# Mutational analysis of a minibinder against a putative restriction endonuclease domain

The target is a putative restriction endonuclease domain-containing protein from Desulfobacterales.

Target sequence: MAQPSSKIISPEEYFYSEETSDVKNEYFHGEIFAMTGASLAHNIIASNTIIELGMALQGSECTVFTSDMKVEIDPAHHYTYPDISVVCGGIKLIPNRNDVITNPVVIIEILSQSTMDYDRGSKFTAYRNIDTLRDYILINQYKYHVEYFSKNDSNAKWHLNEYKQKEDTINIQSIDTRLTLKQIYNKI

Starting binder sequence: ESIEFSDEDLKERFFKEYKRFLKKLKKYAKKYEPSLAGLVGVDITPYQARQTYKKVAAKATPEDQQDIQNIYRRIKVYLYLIMGFTDEDFLSDN

This is the structural model for those sequences.
């Protein structure tokens, strides 16, 4: 029996379709997957974190991006919208576009019930393919809990620190910036 | 407290999650496309996973379609990143 023919969309087709899409989509190996909307708590936490990072990084070579910035995770295969990303030095874009970056040093995800295992598991594995990535941060929107994965330059292994107290301070090594849980969870 | 962790620790966790999502896909297959439910297990091929997803999602309610899409994404990511399958494996029955 003949196998049915199936279409895989190219990255270029994905980029074009995203221009008119009502929702953001993740692209993974020729298929797109709709991303869910963000809760009130997610929005407050994202705003708090972007404000604190933006203020701390003024005058530096680092730029903070919101969830509208697409990131190339794996060339030709994987594109998505992290909640927050940071690039230091020159911002690198894919050819012929101004809306897909390739070189984040920090990615921050705000966990929802539906994404929690994905963000900790296979999505983190995918993000480690980004050569520039040094810091990956997972912020729980339901309780004071932040998971900070940092890359050790000497052996390329990843190190996990967990923070669970309002007074805890996270030192984000790649950007030499401190965030407290009090700041992240302000108005929560 | 900081700890280092290994790729082997991640693989065990991912396999547990993979089995959980296969069970969920099987439940939806039983509901919407029962003839395919028997294919859904740890030995599912990428082609079978994709074909099951497409046929089940096509018959599902809008609410179930969103959940089924998320389930398939998780299975697909595991098959690519952990087991090393390729695009060809998803497009043809090998």
């Amino acid at each position: 029996m003949a196998q049915p023919s199936s279409k895989i969309i190219s990255p270029e087709e994905y980029f074009y379709s995203e221009e008119t899409s009502d929702v953001k989509n993740e692209y993974f190996h020729g298929e797109i997957f709709a991303m869910t909307g963000a809760s009130l708590a997610h929005n407050i936490i994202a705003s708090n974190t972007i404000i604190e990072l933006g203020m701390a990084l003024q005058g530096s070579e680092c730029t903070v991006f919101t969830s509208d910035m697409k990131v190339e995770i794996d060339p030709a295969h994987h594109y998505t919208y992290p909640d927050i990303s940071v690039v230091c030095g020159g911002i690198k874009l894919i050819p012929n576009r101004n809306d897909v970056i390739t070189n984040p040093v920090v990615i921050i995800e705000i966990l929802s019930q539906s994404t929690m295992d994905y963000d900790r598991g296979s999505k983190f594995t995918a993000y480690r393919n980004i050569d520039t990535l040094r810091d990956y941060i997972l912020i729980n929107q339901y309780k004071y809990h932040v998971e900070y994965f940092s890359k050790n330059d000497s052996n390329a292994k990843w190190h996990l620190n967990e923070y669970k107290q309002k007074e805890d301070t996270i030192n984000i090594q790649s950007i030499d910036t401190r965030l407290t849980l009090k700041q992240i969870y302000n108005k929560i | 407290e900081s700890i280092e962790f290994s790729d082997e620790d991640l693989k065990e966790r991912f396999f547990k999650e993979y089995k959980r999502f296969l069970k969920k896909l099987k439940k939806y297959a039983k509901k919407y496309e029962p003839s395919l439910a028997g294919l859904v297990g740890v030995d599912i091929t990428p082609y079978q996973a994709r074909q099951t997803y497409k046929k089940v999602a096509a018959k599902a309610t809008p609410e179930d379609q969103q959940d089924i899409q998320n389930i398939y994404r998780r299975i697909k990511v595991y098959l690519y990143l952990i087991m090393g399958f390729t695009d060809e494996d998803f497009l043809s029955d090998n």

All structures and binding outcomes here are computed predictions, with no experimental measurements behind them.

## 1. Position 76

Introducing K to W at position 76 into the binder lowers its predicted affinity, so the starting design remains the incumbent. K76, in binder helix 4, forms a salt bridge with target E31, lies against F28 and hydrogen-bonds to the backbone of F28 and H29. The mutant cannot be placed reliably on the target, plausibly because a bulky, neutral indole cannot reproduce this polar network.

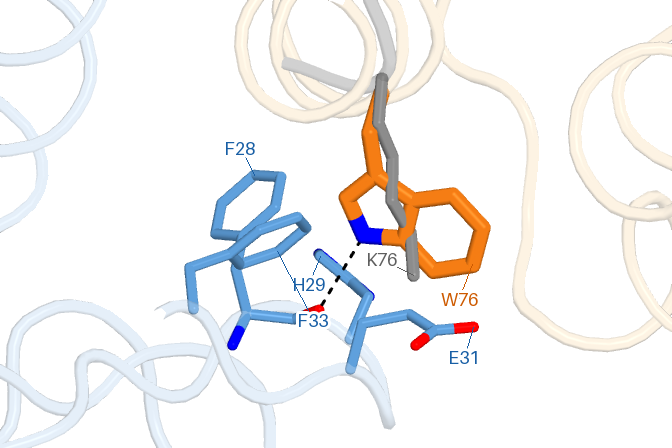
K to W at position 76, with the old side chain gray, the new one orange, and target F28, H29, E31 and F33 blue. In every panel, a dashed line is a polar contact in that particular model; a bond that most other predictions lack is treated as absent in the text.

## 2. Position 1

The mutant with E to F at position 1 shows essentially unchanged predicted binding and is not retained. Either N-terminal residue only grazes target L160 and N161, and phenylalanine adds just a marginal contact with E162.

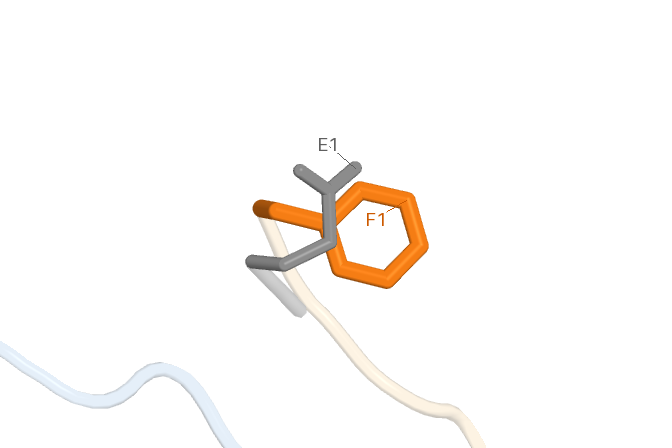
E to F at position 1, with no target residue near enough to show.

## 3. Position 50

R to K at position 50, in binder helix 3, leaves predicted binding as it is, and the incumbent stays. A salt bridge to target E31 gives way to glancing contacts with I8 and E31. The bridge may be dispensable, or offset by new contacts from binder F5 and L10.

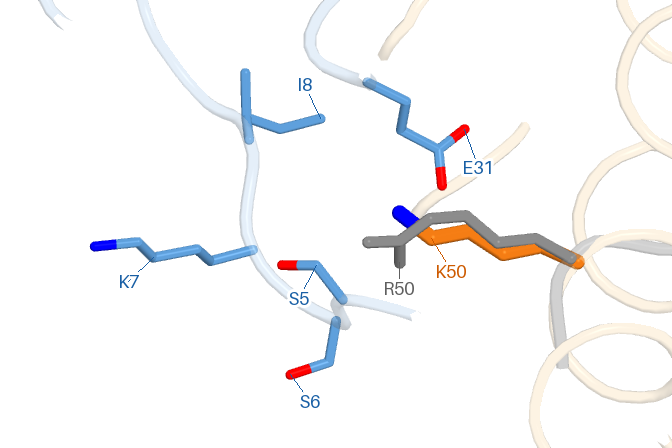
R to K at position 50, near target S5, S6, K7, I8 and E31.

## 4. Positions 10, 14 and 70

The complex bearing L to E at position 10, F to Y at position 14 and N to G at position 70 is predicted to be about as tight as the incumbent's. In binder helix 1, E10 gains a salt bridge to target R128 and a hydrogen bond to T125, while Y14 hydrogen-bonds to both and to the G121 backbone. Binder G70 loses a faint contact with target S114. The cost of desolvating the new polar groups may cancel their benefit, and the mutations are dropped.

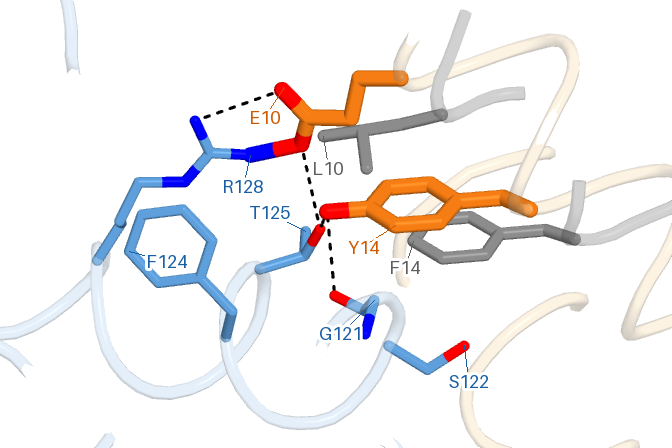
L to E at position 10 and F to Y at position 14, near target G121, T125 and R128.

## 5. Position 80

When Y to K at position 80 is applied, binding is expected to weaken sharply. Y80, in binder helix 4, rests against target F28 and H29, whereas the mutant has no dependable bound model. A flexible, charged side chain probably suits this aromatic patch poorly, and tyrosine stays.

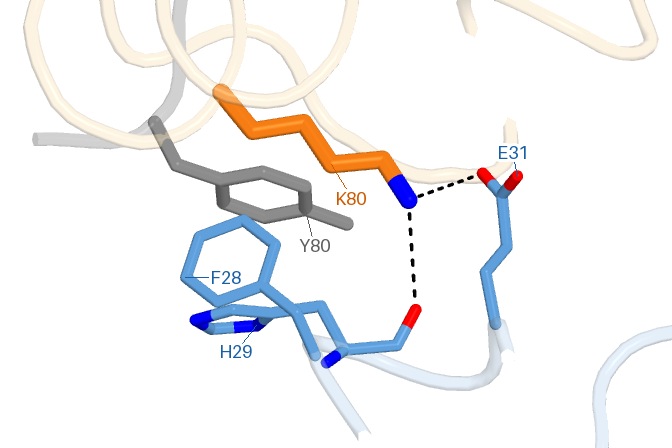
Y to K at position 80, beside target F28, H29 and E31.

## 6. Positions 4, 76 and 80

The mutant combining E to Y at position 4, K to N at position 76 and Y to N at position 80 looks like a large step backward in predicted binding and is discarded. In the incumbent, E4 contacts target H159, while binder K76 and Y80 engage target F28 and H29. No reliable binding mode emerges. Earlier results implicate the helix 4 mutations, but their effects cannot be separated here.

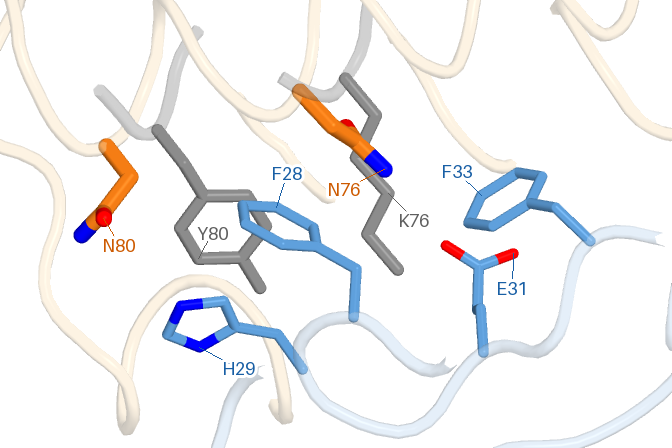
K to N at position 76 and Y to N at position 80, with target F28, H29, E31 and F33.

## 7. Position 66

Introducing Q to N at position 66, in helix 4, leaves predicted affinity unchanged. The side chain trades a slight contact with target T36 for one with M1. Binder F5 gains a backbone hydrogen bond to target W158 without evident benefit, and the incumbent stands.

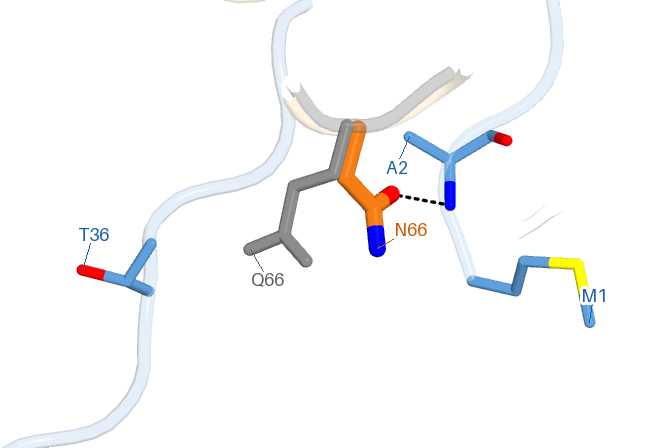
Q to N at position 66, near target M1, A2 and T36.

## 8. Positions 73, 76 and 80

The mutant with R to V at position 73, K to Y at position 76 and Y to N at position 80 shows greatly reduced predicted binding and is set aside. Helix 4 loses the positive charges that pair with target E26 and E31, along with the ring that meets F28 and H29. These combined losses may explain why its placement on the target becomes uncertain.

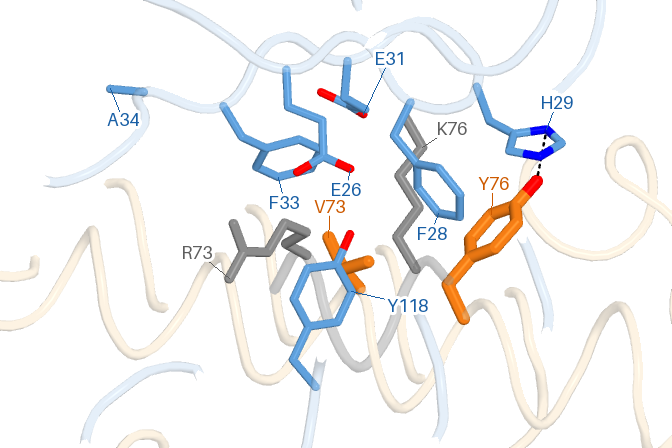
R to V at position 73 and K to Y at position 76, with target E26, F28, E31, F33 and Y118.

## 9. Position 73

R to T at position 73 weakens predicted binding, so arginine is kept. Binder R73 forms a salt bridge with target E26 and lies against F33 and Y118. Threonine retains only the F33 contact, suggesting that reach and charge matter. Binder S2 also loses its hydrogen bond to target H159.

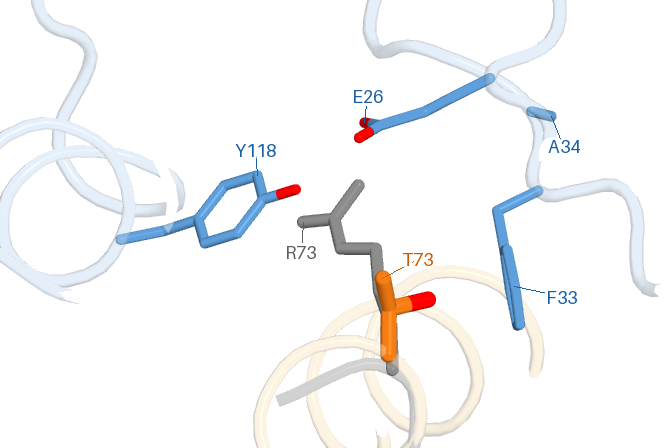
R to T at position 73, with target E26, F33, A34 and Y118.

## 10. Position 1

The modelled complex bearing E to L at position 1 is likely no tighter or looser than the incumbent's, and the mutation is dropped. Like glutamate, leucine only skims target L160 and N161, now also brushing E162. The terminal side chain seems to contribute little.

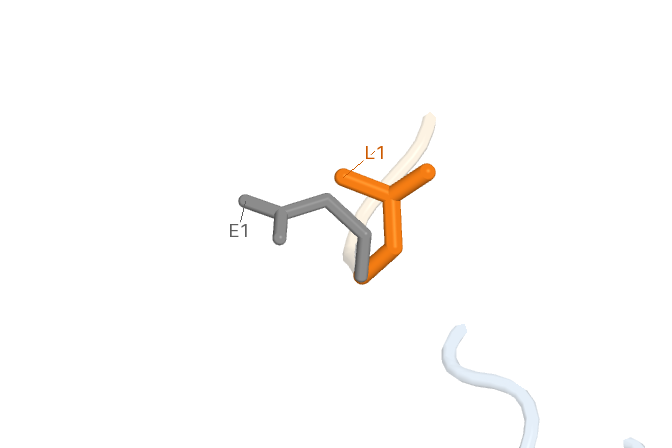
E to L at position 1, with no target residue in drawing range.

## 11. Positions 4, 66 and 93

When E to S at position 4, Q to N at position 66 and D to N at position 93 are applied, predicted binding persists unchanged. S4, in the binder's strand, touches target H159 more lightly than glutamate does. Binder N66 loses a slight contact with target T36, and loop position 93 has no stable partner in either form. None is carried forward.

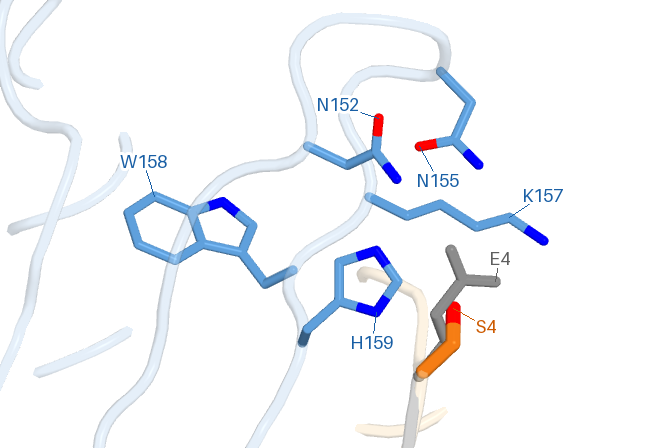
E to S at position 4, near target K157, W158 and H159.

## 12. Position 91

The mutant with L to K at position 91 looks neutral for predicted binding and is not adopted. L91, in binder helix 5, rests on target I8, whereas lysine makes no lasting contact. This hydrophobic contact appears dispensable.

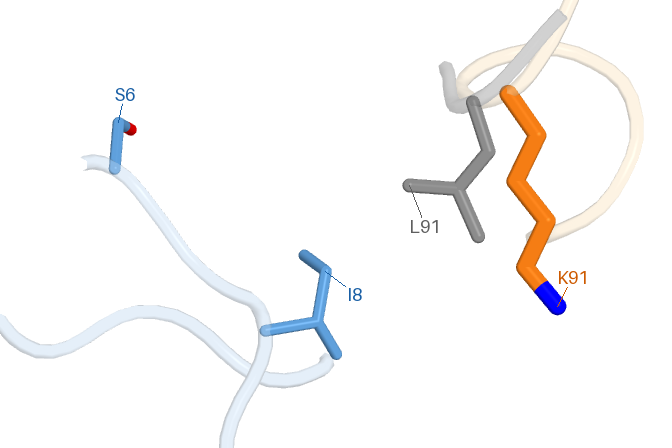
L to K at position 91, near target S6 and I8.

## 13. Position 74

Introducing R to F at position 74 greatly increases predicted affinity, and this mutant becomes the incumbent. Arginine at this helix 4 site contacts target Y118, while phenylalanine covers both D117 and Y118. An aromatic ring probably fits here without the cost of burying a charge. Binder F21 and L81 also gain contacts with target D117 and T125, respectively, and binder F5 forms a backbone hydrogen bond with target W158.

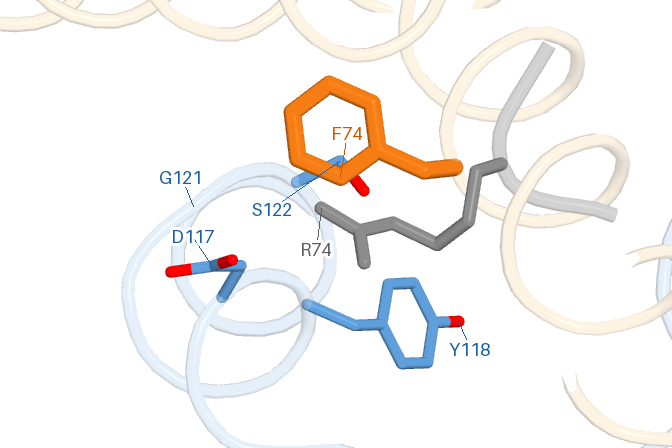
R to F at position 74, with target D117, Y118, G121 and S122.

## 14. Position 14

The mutant with F to T at position 14 shows improved predicted binding and becomes the incumbent, retaining F74. In helix 1, phenylalanine contacts target G121 and T125, but threonine keeps only G121. Binder F74 gains contact with target T115, while binder R73 loses target Y118. A smaller residue may let the helices settle better, although the contacts do not clearly explain the gain.

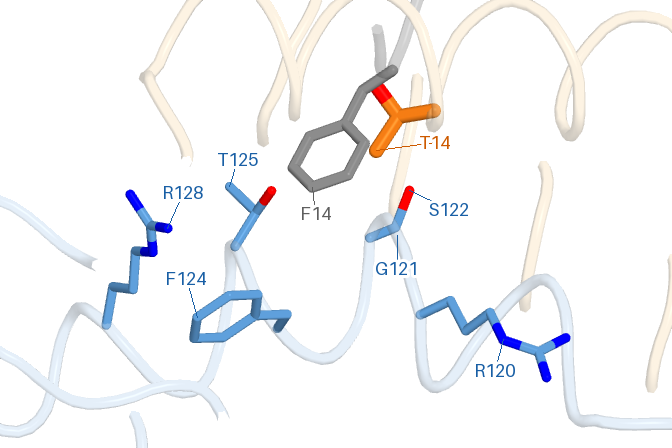
F to T at position 14, near target G121, S122 and T125.

## 15. Position 91

L to W at position 91 leaves predicted binding about where it is, so leucine stays. Tryptophan extends the contact from target I8 to K7 and E31. As with lysine, the outcome suggests that packing here matters little.

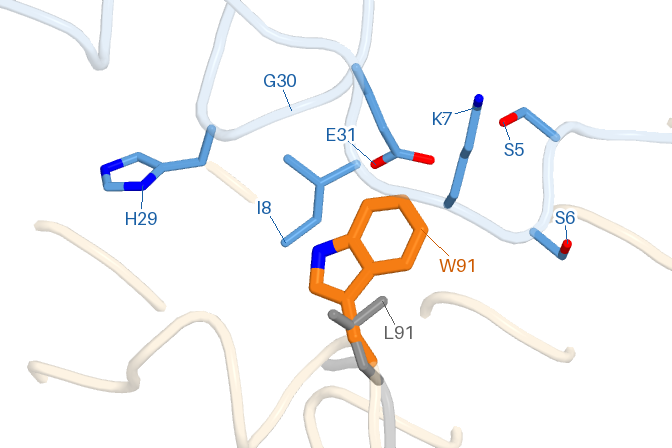
L to W at position 91, beside target K7, I8 and E31.

## 16. Positions 4, 10 and 72

The complex bearing E to I at position 4, L to P at position 10 and Y to G at position 72 is predicted to be looser, and the incumbent is kept. Binder I4 replaces a salt bridge to target K157 with simple packing. Binder L10 lies against target G121, F124, T125 and R128, whereas proline scarcely reaches T125. Removing binder Y72 sacrifices a hydrogen bond to target E31 and most contact with F33. Proline and glycine may also destabilize their helices, but no single cause is isolated.

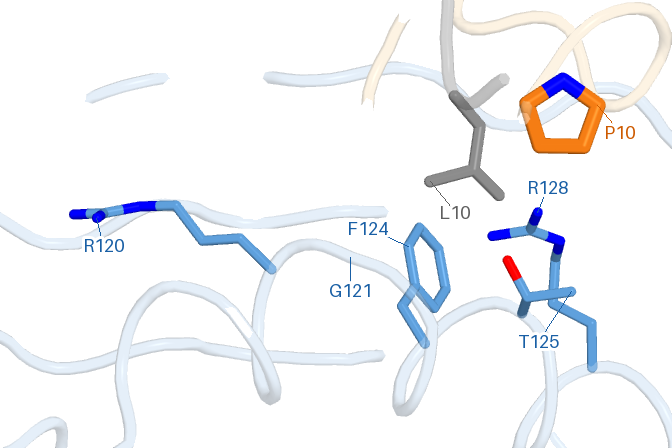
L to P at position 10, with target G121, F124, T125 and R128.

## 17. Positions 2, 77 and 80

When S to E at position 2, V to M at position 77 and Y to V at position 80 are applied, binding is expected to stay similar, and the incumbent remains. Binder E2 engages target H159 and N161 more closely than serine does. Binder M77 preserves contact with target F28, Y118 and S122, as binder V80 does with F28 and H29. In this combination at least, a hydrophobic residue seems sufficient at position 80.

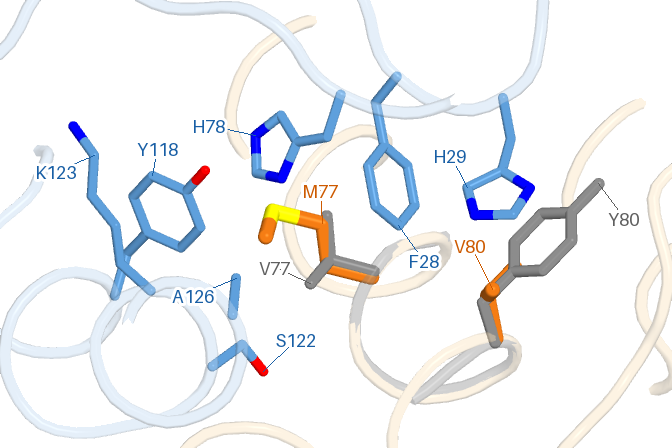
V to M at position 77 and Y to V at position 80, with target F28, H29, Y118 and S122.

## 18. Positions 1, 5 and 21

The mutant with E to N at position 1, F to L at position 5 and F to Q at position 21 looks like an improvement in predicted binding, and all three mutations are kept. Position 1 remains peripheral. Binder L5 loses target F124 but keeps F149, L160 and the backbone bond to W158. In helix 1, Q21 exchanges packing against target D117 and Y118 for a hydrogen bond to D117, which also gains a salt bridge from binder K24. Better polar pairing with this aspartate may help, though no mutation can be credited alone.

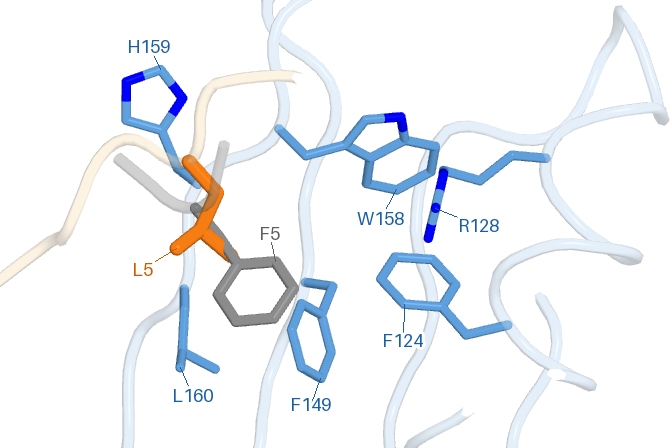
F to L at position 5, with target F124, F149, W158 and L160.

## Final design and interface preferences

Mutant 18 is the best design overall, with far stronger predicted binding than the start. Its substituted residues are N1, L5, T14, Q21 and F74.

Final binder sequence: NSIELSDEDLKERTFKEYKRQLKKLKKYAKKYEPSLAGLVGVDITPYQARQTYKKVAAKATPEDQQDIQNIYRFIKVYLYLIMGFTDEDFLSDN

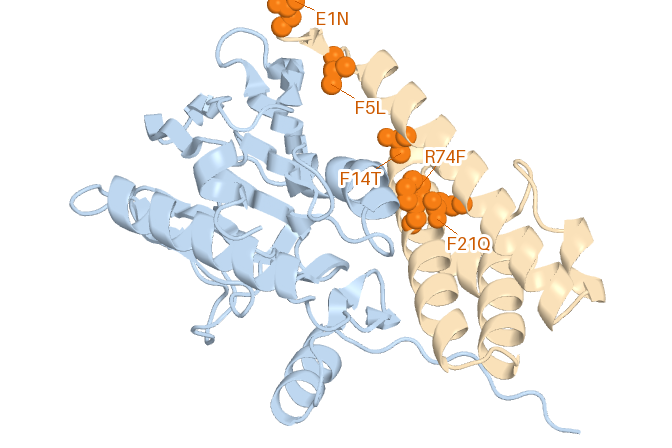
The final complex, with the target pale blue, the binder pale orange and side chains differing from the start as orange spheres.

The predictions favor an interface centered on binder helix 4. Long, positive side chains at positions 73 and 76 pair with target E26 and E31, and phenylalanine at 74 covers target D117 and Y118. Positions 77 and 80 supply hydrophobic surface to target F28, while binder Y72 meets target E31 and F33.

In helix 1, threonine is favored over phenylalanine at position 14, opposite target G121. Polar Q21 facing target D117 and hydrophobic L5 against target F149 and L160 are supported only in combination. The binder's strand also pairs through its backbone with target W158 and L160.

Binder positions 1, 50, 66 and 91 tolerate the substitutions tested. The predictions argue against short, neutral residues at 73, loss of lysine at 76 and lysine at 80. With less certainty, because they occur only alongside other mutations, they also disfavor asparagine at 80, proline at 10 and glycine at 72.